The target is the chemotaxis protein CheW, from Pseudomonadota.

Target sequence: MTELATLNSRNERQSASHPGEAEQYLTFVTGGETFAIAILDVKEIIEIEQMTRVPMTPNFIRGVINLRGNVVPVIDLSSRLGRQVSEITKKSCIVLVEMSHEAETQTIGMMVDEVNEILEIDESHTQPPPNFGTDIRTEFIRAMGRVGEEFIILLNVEHVLSVEDISEISRLGSVDPKLLQKKAEEDFESQQENDT

Starting nanobody, numbered sequentially along the chain: QVQLVESGGGLVQAGDSLRVSCAGSGFKFGYYATGWFRQAPGKEREFVASIILERNIYYADSVRGRFTISRDNAESMMYLQMNSLKPEDTAVYYCAATRNLRGGLREEGDYDYWGQGTQVTVSS

Backbone model:
């Protein structure tokens, strides 16, 4: 009992889940639509950096980046949600999310088209995912959030990022991030030579 | 190196307006939370205003309606327009920044980078 309570306390997010209290959400655009995730899931937001592709991965895995000495896998969120692969523009960015799994913490990047703002959405203004009118897999949707007269899809980050291939890339990062970057540079140079 | 430098402080009379500025160097404001704090003589540093993502702006109750925070991300400049100044607004004003958006961003401990401060003095 005490051990279980201690583990739950260590993994429990600091939450303001008081009655009538609003939660904060980061809103952003991907695949032509506005989505949101809980701000408590957001570690930070960064500009697009040079990404190293990892061979033999699903198309929604855009690659990896070196974030202050750590290898961080980056997904194309549009592609993950079953939409077109994102174009990188000056508004594109990576939303870094920290995933906790018992004794381990993993940072994963979500590439999005544009970050908008932080909104407060009262729990009383949320409702279950619709059974119709959306092409997003229901397990990816935490809820629909009402903002004024419109609804925004609130994503379930744990389900969106719960992919075995992402975990596999994290194991590669424990080896040597410079090796992954060197391999990507070699592949890039080979491509340029072939285009001649 | 990340640096924040405040400017525009000075001596003004009660009821006057003053604009202070914060320049960032070694980084772009971009996706940082940035804000203003102030410290009056003999008091603790207190929150004044903060801005995130251009549209998320927060004010301390004591300055709401009188002060306006703004930011130019392209130039890495943040501003605090202070209107209807009172003697109790006399303080050293500090610019602050952080990449970590998970906090309430209204407390000193939420920010990682700080400027040296600029003195604002409001005489009766």
């Amino acid at each position: 009992m005490t051990e279980l309570a201690t583990l739950n306390s260590r993994n429990e997010r600091q939450s303001a889940s008081h009655p009538g209290e609003a939660e904060q959400y980061l809103t952003f655009v991907t695949g032509g639509e506005t989505f949101a995730i809980a701000i408590l899931d957001v570690k930070e937001i960064i500009e697009i950096e040079q990404m190293t592709r990892v061979p033999m991965t699903p198309n929604f895995i855009r690659g990896v980046i070196n974030l202050r000495g750590n290898v961080v896998p980056v997904i194309d969120l549009s592609s993950r949600l079953g939409r077109q692969v994102s174009e990188i523009t000056k508004k594109s960015c990576i939303v870094l999310v920290e995933m906790s799994h018992e004794a381990e913490t993993q940072t994963i990047g979500m590439m999005v088209d544009e970050v908008n703002e932080i909104l407060e959405i009262d729990e009383s203004h949320t409702q279950p995912p619709p059974n119709f009118g959306t092409d997003i897999r229901t397990e990816f949707i935490r809820a629909m959030g009402r903002v004024g007269e419109e609804f925004i899809i609130l994503l379930n980050v744990e389900h969106v990022l719960s992919v075995e291939d992402i975990s596999e890339i994290s194991r590669l990062g424990s080896v040597d991030p410079k090796l992954l970057q060197k391999k990507a540079e070699e592949d890039f140079e080979s491509q340029q030579e072939n285009d001649t | 190196q990340v640096q924040l430098v405040e400017s525009g402080g000075g001596l003004v009379q009660a009821g006057d307006s003053l604009r202070v500025s914060c320049a960032g160097s070694g980084f772009k404001f971009g996706y940082y939370a940035t804000g203003w704090f102030r410290q009056a003589p003999g008091k603790e540093r207190e929150f004044v205003a903060s801005i995130i993502l251009e549209r998320n702006i927060y004010y301390a109750d004591s300055v709401r309606g009188r002060f306006t925070i703004s930011r130019d991300n392209a130039e890495s400049m943040m501003y605090l327009q202070m209107n209807s100044l009172k003697p109790e607004d006399t303080a050293v004003y500090y610019c602050a920044a952080t990449r970590n958006l998970r906090g309430g961003l209204r407390e000193e401990g939420d920010y990682d980078y700080w400027g040296q401060g600029t003195q604002v003095t409001v005489s009766s």

Every structure and every effect on binding described here is a computed prediction, not a measurement.

## Candidate 1

Leu53Glu and Arg102Lys together are expected to hurt badly, and the binder can no longer be placed reliably. In the starting design, Leu53 in CDR2 rests on target Val115 and Glu117, so glutamate there would put like charges together. Arg102 in CDR3 lies against CheW's Leu40, hydrogen-bonds to its Val42 backbone and forms a salt bridge with its Glu98. Lysine keeps the charge but has less reach and fewer hydrogen-bonding groups.

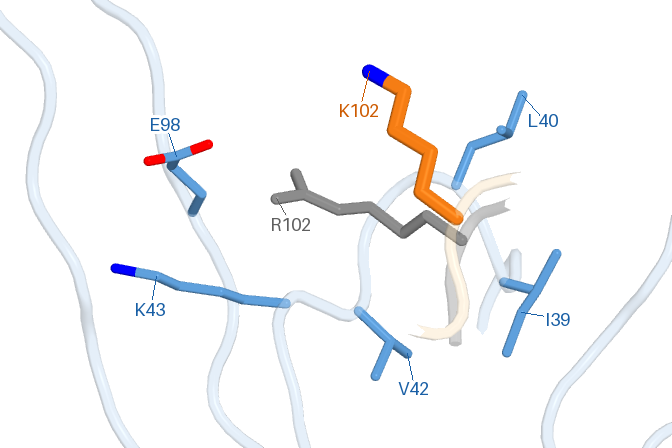
Arg102Lys laid onto the earlier pose near target Leu40, Val42 and Glu98, with the old side chain gray, the new one orange and target residues blue. The close-ups each come from a single predicted structure, whose polar contacts are dashed; some don't hold up in repeat predictions, and the text doesn't count them.

## Candidate 2

With Arg55Leu, Asn56Tyr, Arg99Asn and Leu101Phe, predicted binding is sharply reduced, and no dependable pose emerges. Arg55 only grazes target Glu117, but the other three hold firmer contacts. Asn56 hydrogen-bonds to the backbone of target Ile118, Arg99 pairs with target Glu44, and Leu101 sits on target Ile45. Losing that charge pair and fitting two rings in place of smaller side chains could both contribute.

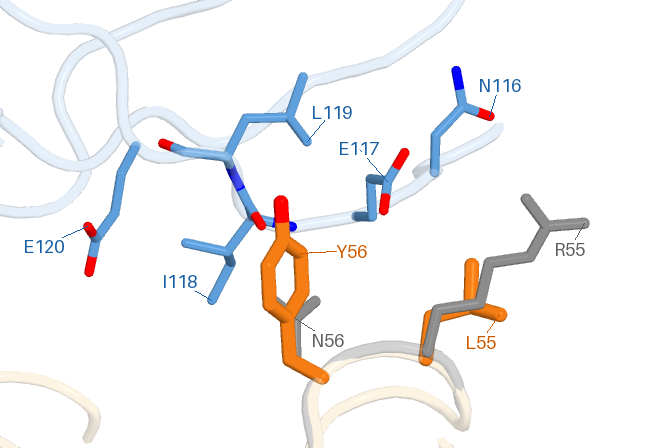
Asn56Tyr and Arg55Leu laid onto the earlier pose beside target Glu117 and Ile118.

## Candidate 3

Arg55Thr, Asn56Asp, Tyr58Leu and Arg99Asn come out far behind in the prediction, again with an uncertain pose. Tyr58 has no lasting contact to lose. Aspartate at 56 has no side-chain hydrogen to donate and brings negative charge toward target Glu117, while Asn99 cannot form a salt bridge with target Glu44. Overall, the binder becomes more negative against an acidic surface.

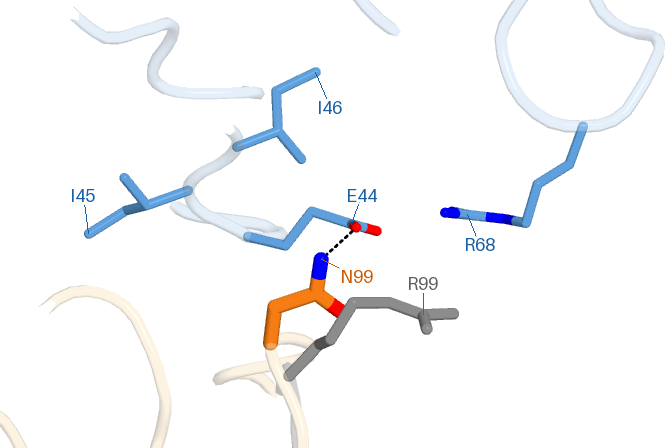
Arg99Asn with target Glu44, Ile46 and Arg68.

## Candidate 4

The predicted effect of Tyr32Phe in CDR1 and Thr98Ser in CDR3 is positive, and this becomes the working design. The edits remove a hydroxyl and a methyl group, respectively. Neither position contacts CheW steadily before or after, so any influence is probably indirect. The pose shifts, and the binder's Arg55 now forms a salt bridge with target Glu117.

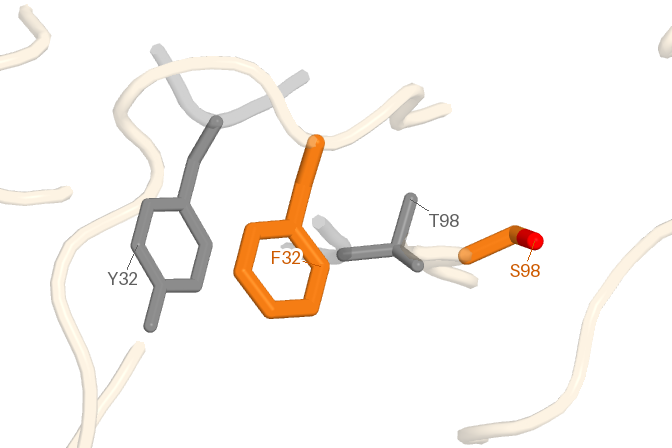
Tyr32Phe and Thr98Ser, with no target residue close enough to draw.

## Candidate 5

Arg55Lys, Ile57His, Tyr59Glu and Arg99Gln have a strongly negative predicted effect. In a shifted pose, Lys55 still touches target Glu117, but the salt bridge is gone. Gln99 hydrogen-bonds to target Glu44 and ends the like-charge pairing with target Arg68, and Lys28 gains contact with target Glu47. These apparent gains do not rescue the candidate. Positions 57 and 59 stay out of steady contact.

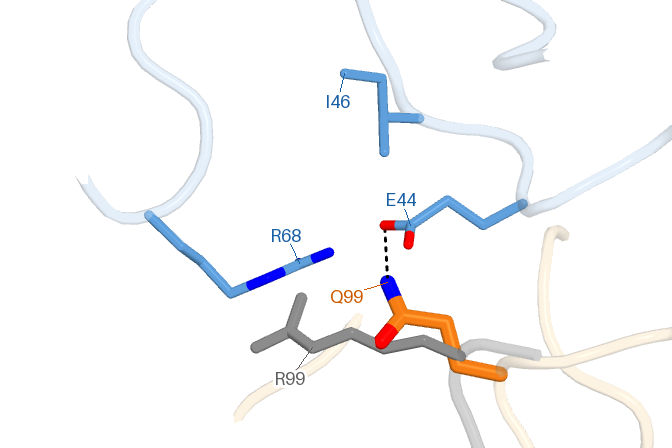
Arg99Gln with target Glu44, Ile46 and Arg68.

## Candidate 6

Combining Ile52Val, Asn100Lys, Leu101Asn and Arg102Trp greatly reduces predicted binding and leaves the pose unresolved. In the working design, Ile52 lies against target Ile118 and Leu101 against target Ile45, so the edits shrink one hydrophobic contact and make the other polar. Lys100 brings positive charge to a position that brushes target Lys43, and Trp102 cannot keep the salt bridge to target Glu98.

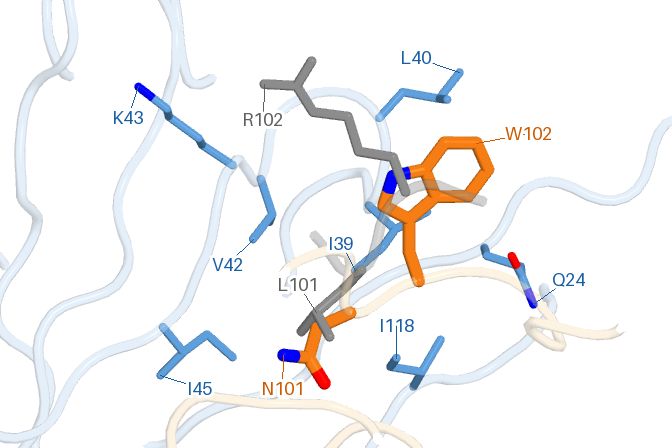
Arg102Trp and Leu101Asn laid onto the earlier pose near target Leu40, Val42 and Ile45.

## Candidate 7

Tyr58Trp alone comes out behind in the prediction. The pose moves, yet neither ring at this CDR2 position makes steady contact with CheW, so the contacts do not explain the loss.

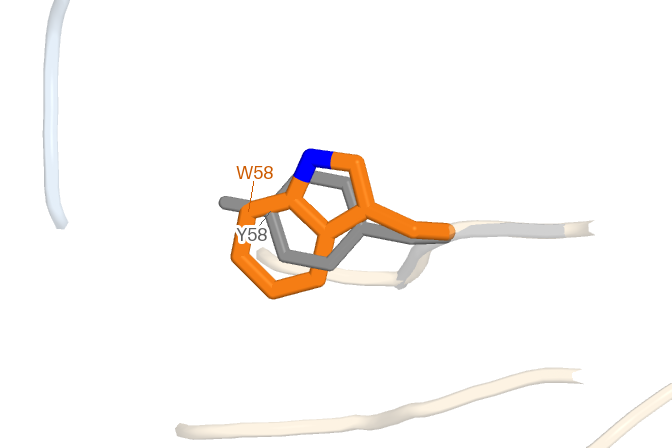
Tyr58Trp with the old binder laid onto the new pose and no target residue close enough to draw.

## Candidate 8

Tyr31Phe, Arg55Lys, Ile57Leu and Arg99Lys are chemically conservative, yet they are expected to hurt considerably. Phe31 in CDR1 keeps tyrosine's contacts with target Ile45, Ile46, Glu47 and Cys93, and position 57 remains out of contact. Lys55 again loses the salt bridge to target Glu117. Lys99 gives up arginine's contact with target Glu44 while staying near the positive target Arg68, and the shifted pose takes Leu101 off target Ile45. Charge alone seems unable to reproduce the arginines' contacts.

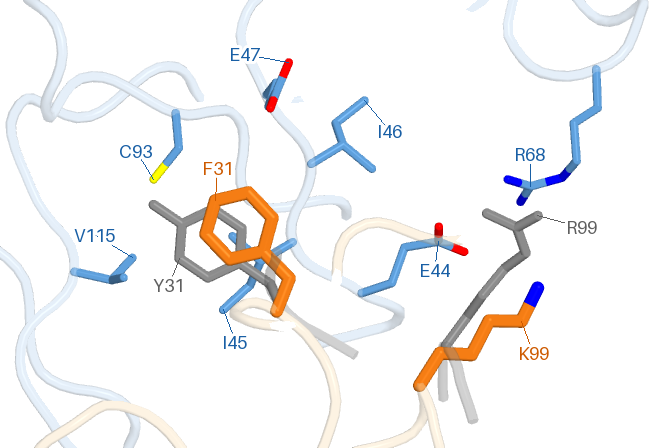
Tyr31Phe and Arg99Lys among target Glu44, Ile45, Ile46, Glu47, Arg68 and Cys93.

## Candidate 9

For Asn56Thr, Ile57Met, Tyr58Val and Tyr59Gly, the predicted effect is negative. Of these CDR2 residues, only Asn56 engages CheW, touching its Glu117 and Ile118 and hydrogen-bonding to the Ile118 backbone. The shorter, branched threonine keeps none of this. As the pose shifts, Arg55 also loses target Glu117. Leu53 and Arg55 gain contact with target Ile118, and Lys28 with target Glu47, apparently without compensating.

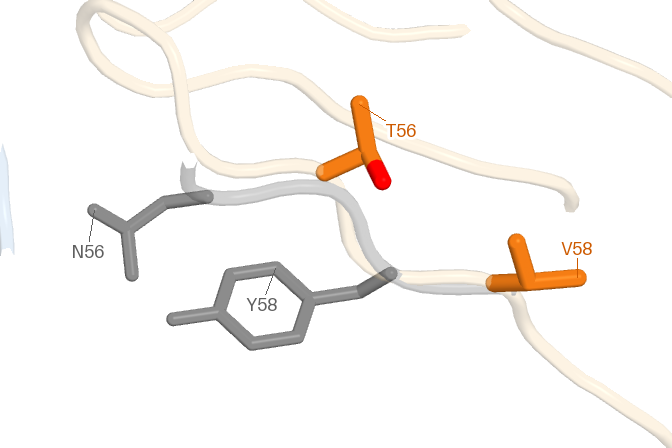
Asn56Thr and Tyr58Val with the old binder laid onto the new pose and no target residue close enough to draw.

## Candidate 10

Predicted binding is much reduced by Tyr31Asn, Leu53Ile, Arg55Ile and Leu101His, with no trustworthy placement of the binder. Asparagine lacks the broad ring that covers target Ile45, Ile46, Glu47 and Cys93, and histidine is a more polar partner for target Ile45 than leucine. Beside target Glu117, Ile53 changes the side chain's branching and Ile55 removes a charge partner.

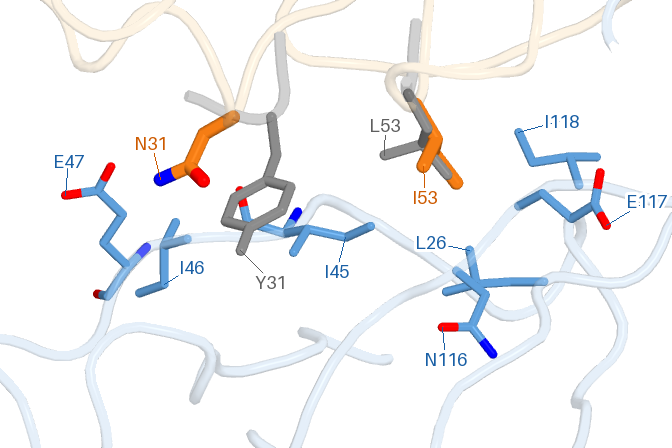
Tyr31Asn and Leu53Ile laid onto the earlier pose near target Ile45, Ile46, Glu47 and Glu117.

## Candidate 11

Leu53Met, Ile57Phe, Tyr58Met and Leu101Pro fall far behind in the prediction, without a settled pose. Only the two leucines have steady contacts to lose, Leu53 with target Val115 and Glu117 and Leu101 with target Ile45. All four replacements are nonpolar, which suggests that shape matters too. Proline may also distort the CDR3 backbone.

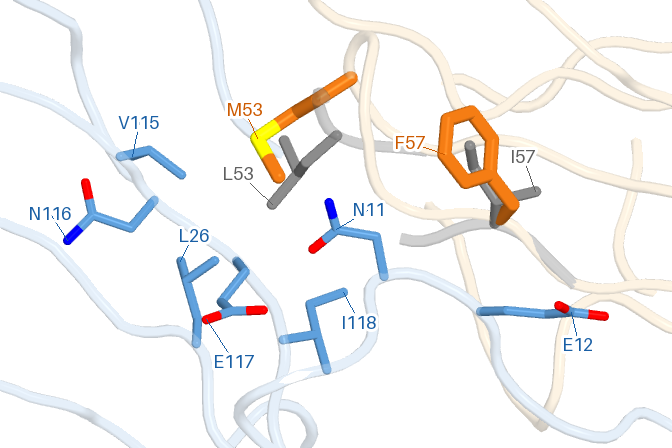
Leu53Met and Ile57Phe laid onto the earlier pose near target Val115, Glu117 and Ile118.

## Candidate 12

Lys28Ser, Tyr31Leu, Arg55Ser and Leu101Asn are expected to hurt severely, and the pose is again unreliable. The serines remove positive charges near target Glu47 and Glu117, though Lys28's contact is only slight. Leu31 is hydrophobic but lacks a flat ring, and Asn101 is polar, so both contacts with target Ile45 may suffer.

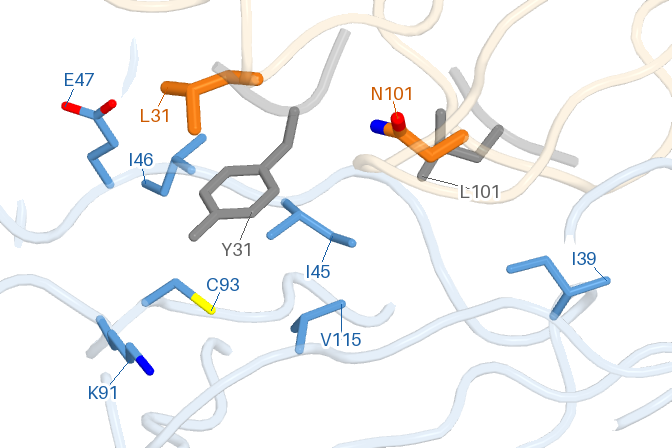
Tyr31Leu and Leu101Asn laid onto the earlier pose near target Ile45, Ile46, Glu47 and Cys93.

## Candidate 13

Arg102Val on its own reduces predicted binding. Arginine lies against target Val42 and reaches target Glu98 for a salt bridge, whereas valine, in a shifted pose, only skims CheW's Ile39, Leu40 and Val42. This single edit ties the loss to position 102, where length and a charged tip probably both count despite the hydrophobic neighbours.

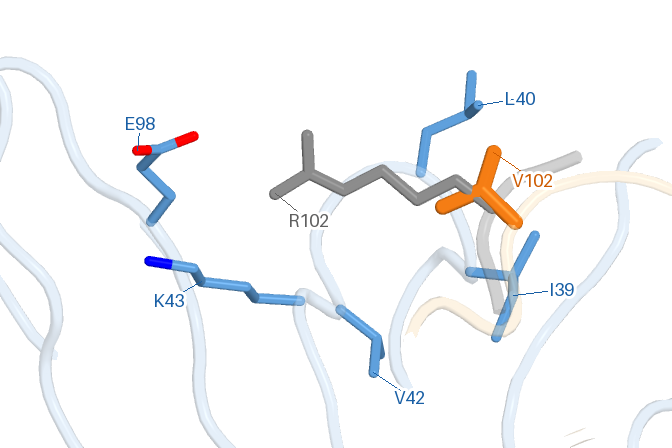
Arg102Val with target Ile39, Leu40, Val42 and Glu98.

## Candidate 14

Asn100Arg and Gly103Ala, both in CDR3, have a negative predicted effect. Like asparagine, Arg100 only brushes target Lys43, but now the two share a positive charge. Ala103 gains faint contact with target Gln24 and Ile118, where glycine had no steady contact. The pose shifts and Arg55 loses its close contact with target Glu117. Either that loss or charge repulsion might be responsible.

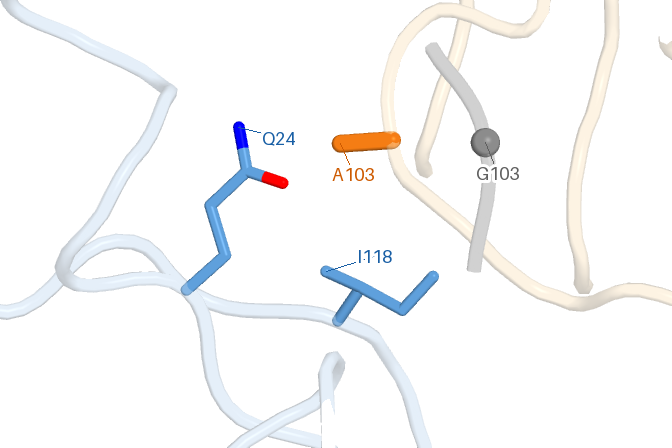
Gly103Ala near target Gln24 and Ile118, with the old binder laid onto the new pose.

## Candidate 15

With Gly30Arg in CDR1, predicted binding is improved, and the edit joins the working design. Glycine grazes target Glu47, while arginine makes no steady contact, so no new salt bridge explains the gain. The pose shifts, and Tyr31 now also reaches target Val115. A less flexible loop or longer-range attraction to the acidic surface may help.

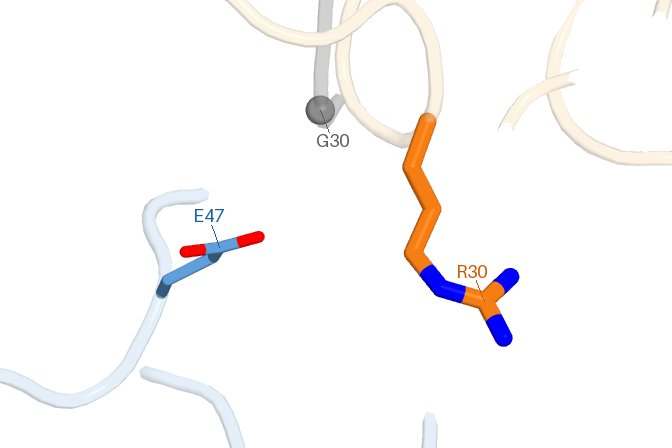
Gly30Arg with target Glu47.

## Candidate 16

Lys28Glu, Tyr31Glu, Leu101Ile and Gly103Gln leave the candidate far behind in the prediction, with no credible pose. Both new glutamates would sit near target Glu47, and Glu31 also replaces the ring on a largely hydrophobic patch. Ile101 changes the shape presented to target Ile45, and Gln103 adds bulk where glycine just touches target Gln24.

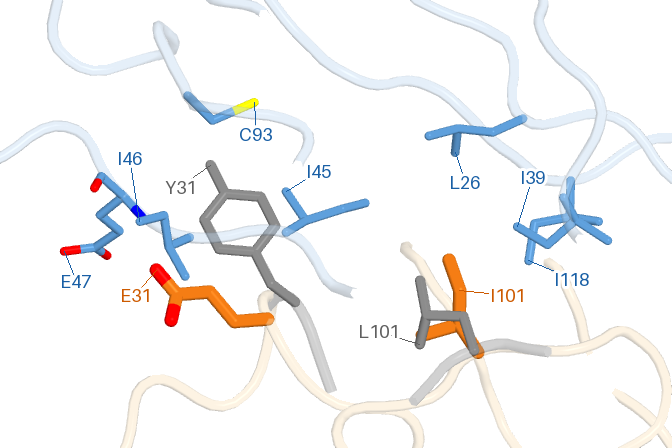
Leu101Ile and Tyr31Glu laid onto the earlier pose near target Ile45, Ile46, Glu47 and Cys93.

## Candidate 17

Phe29Met, Glu54Asp, Gly103Ala and Leu105Ser are expected to help, and all four are carried forward. None of the new residues contacts CheW steadily, and the faint touch between position 103 and target Gln24 disappears. In the shifted pose, however, Arg30 hydrogen-bonds to the backbone of target Val115, so the edits may work by adjusting the loops. No single one can be credited, and Gly103Ala also appears in candidate 14, which falls behind.

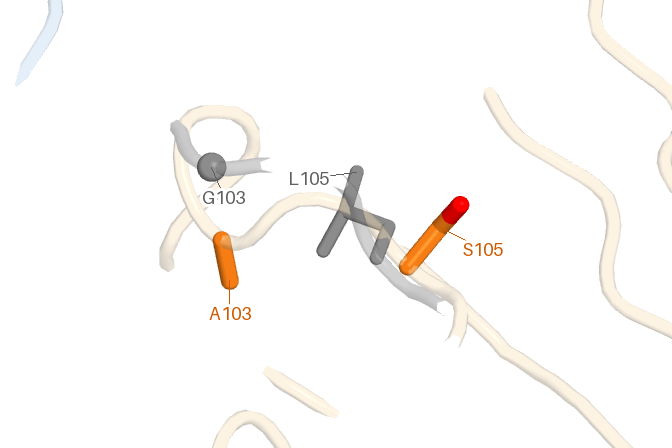
Gly103Ala and Leu105Ser, with no target residue close enough to draw.

## What the predictions favor

Candidate 17 is the best design overall, far ahead of the start in predicted binding and with a confidently modelled interface. It carries Phe29Met, Gly30Arg, Tyr32Phe, Glu54Asp, Thr98Ser, Gly103Ala and Leu105Ser.

Final sequence: QVQLVESGGGLVQAGDSLRVSCAGSGFKMRYFATGWFRQAPGKEREFVASIILDRNIYYADSVRGRFTISRDNAESMMYLQMNSLKPEDTAVYYCAASRNLRAGSREEGDYDYWGQGTQVTVSS

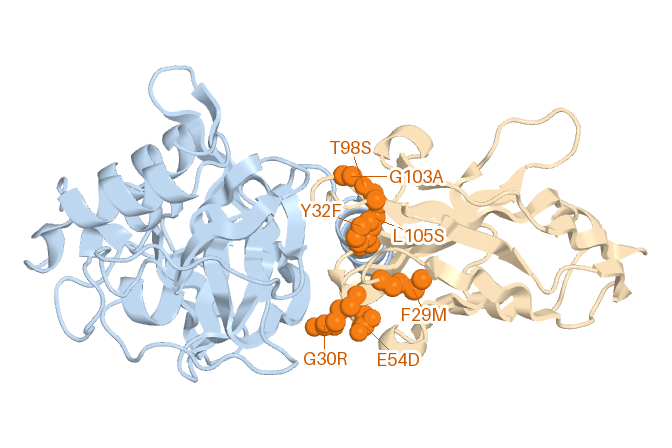
The final complex, with the target pale blue, the binder pale orange and side chains that differ from the start as orange spheres.

The predictions favor keeping the original contact residues and adjusting their surroundings, since every retained edit is at a position that had little or no contact. Most contact residues change only in combination, so their individual roles are inferred.

The favored hydrophobic contacts are an aromatic ring at binder position 31, covering CheW's Ile45, Ile46, Glu47, Cys93 and Val115, and leucine at 101 against its Ile45. Around these, the target's acidic residues suit positive side chains. In the final model, Lys28 forms a salt bridge with target Glu47 and Arg99 with target Glu44, despite the nearby target Arg68. Arg55 joins Leu53 against target Glu117.

Hydrogen bonds to CheW's backbone complete the interface: binder Arg30 to Val115, binder Asn56 to Ile118 and binder Arg102 to Val42. Arg102 also lies along target Ile39 and Leu40, although its salt bridge to target Glu98 is absent from the final model. Single edits directly support arginine over glycine at 30 and over valine at 102.

The predictions argue against placing acidic residues near target Glu47 or Glu117, making binder positions 31 or 101 small and polar, replacing Asn56, or treating lysine as a substitute for the interface arginines. Positions outside the contact surface also call for care, as Tyr58Trp alone reduces predicted binding.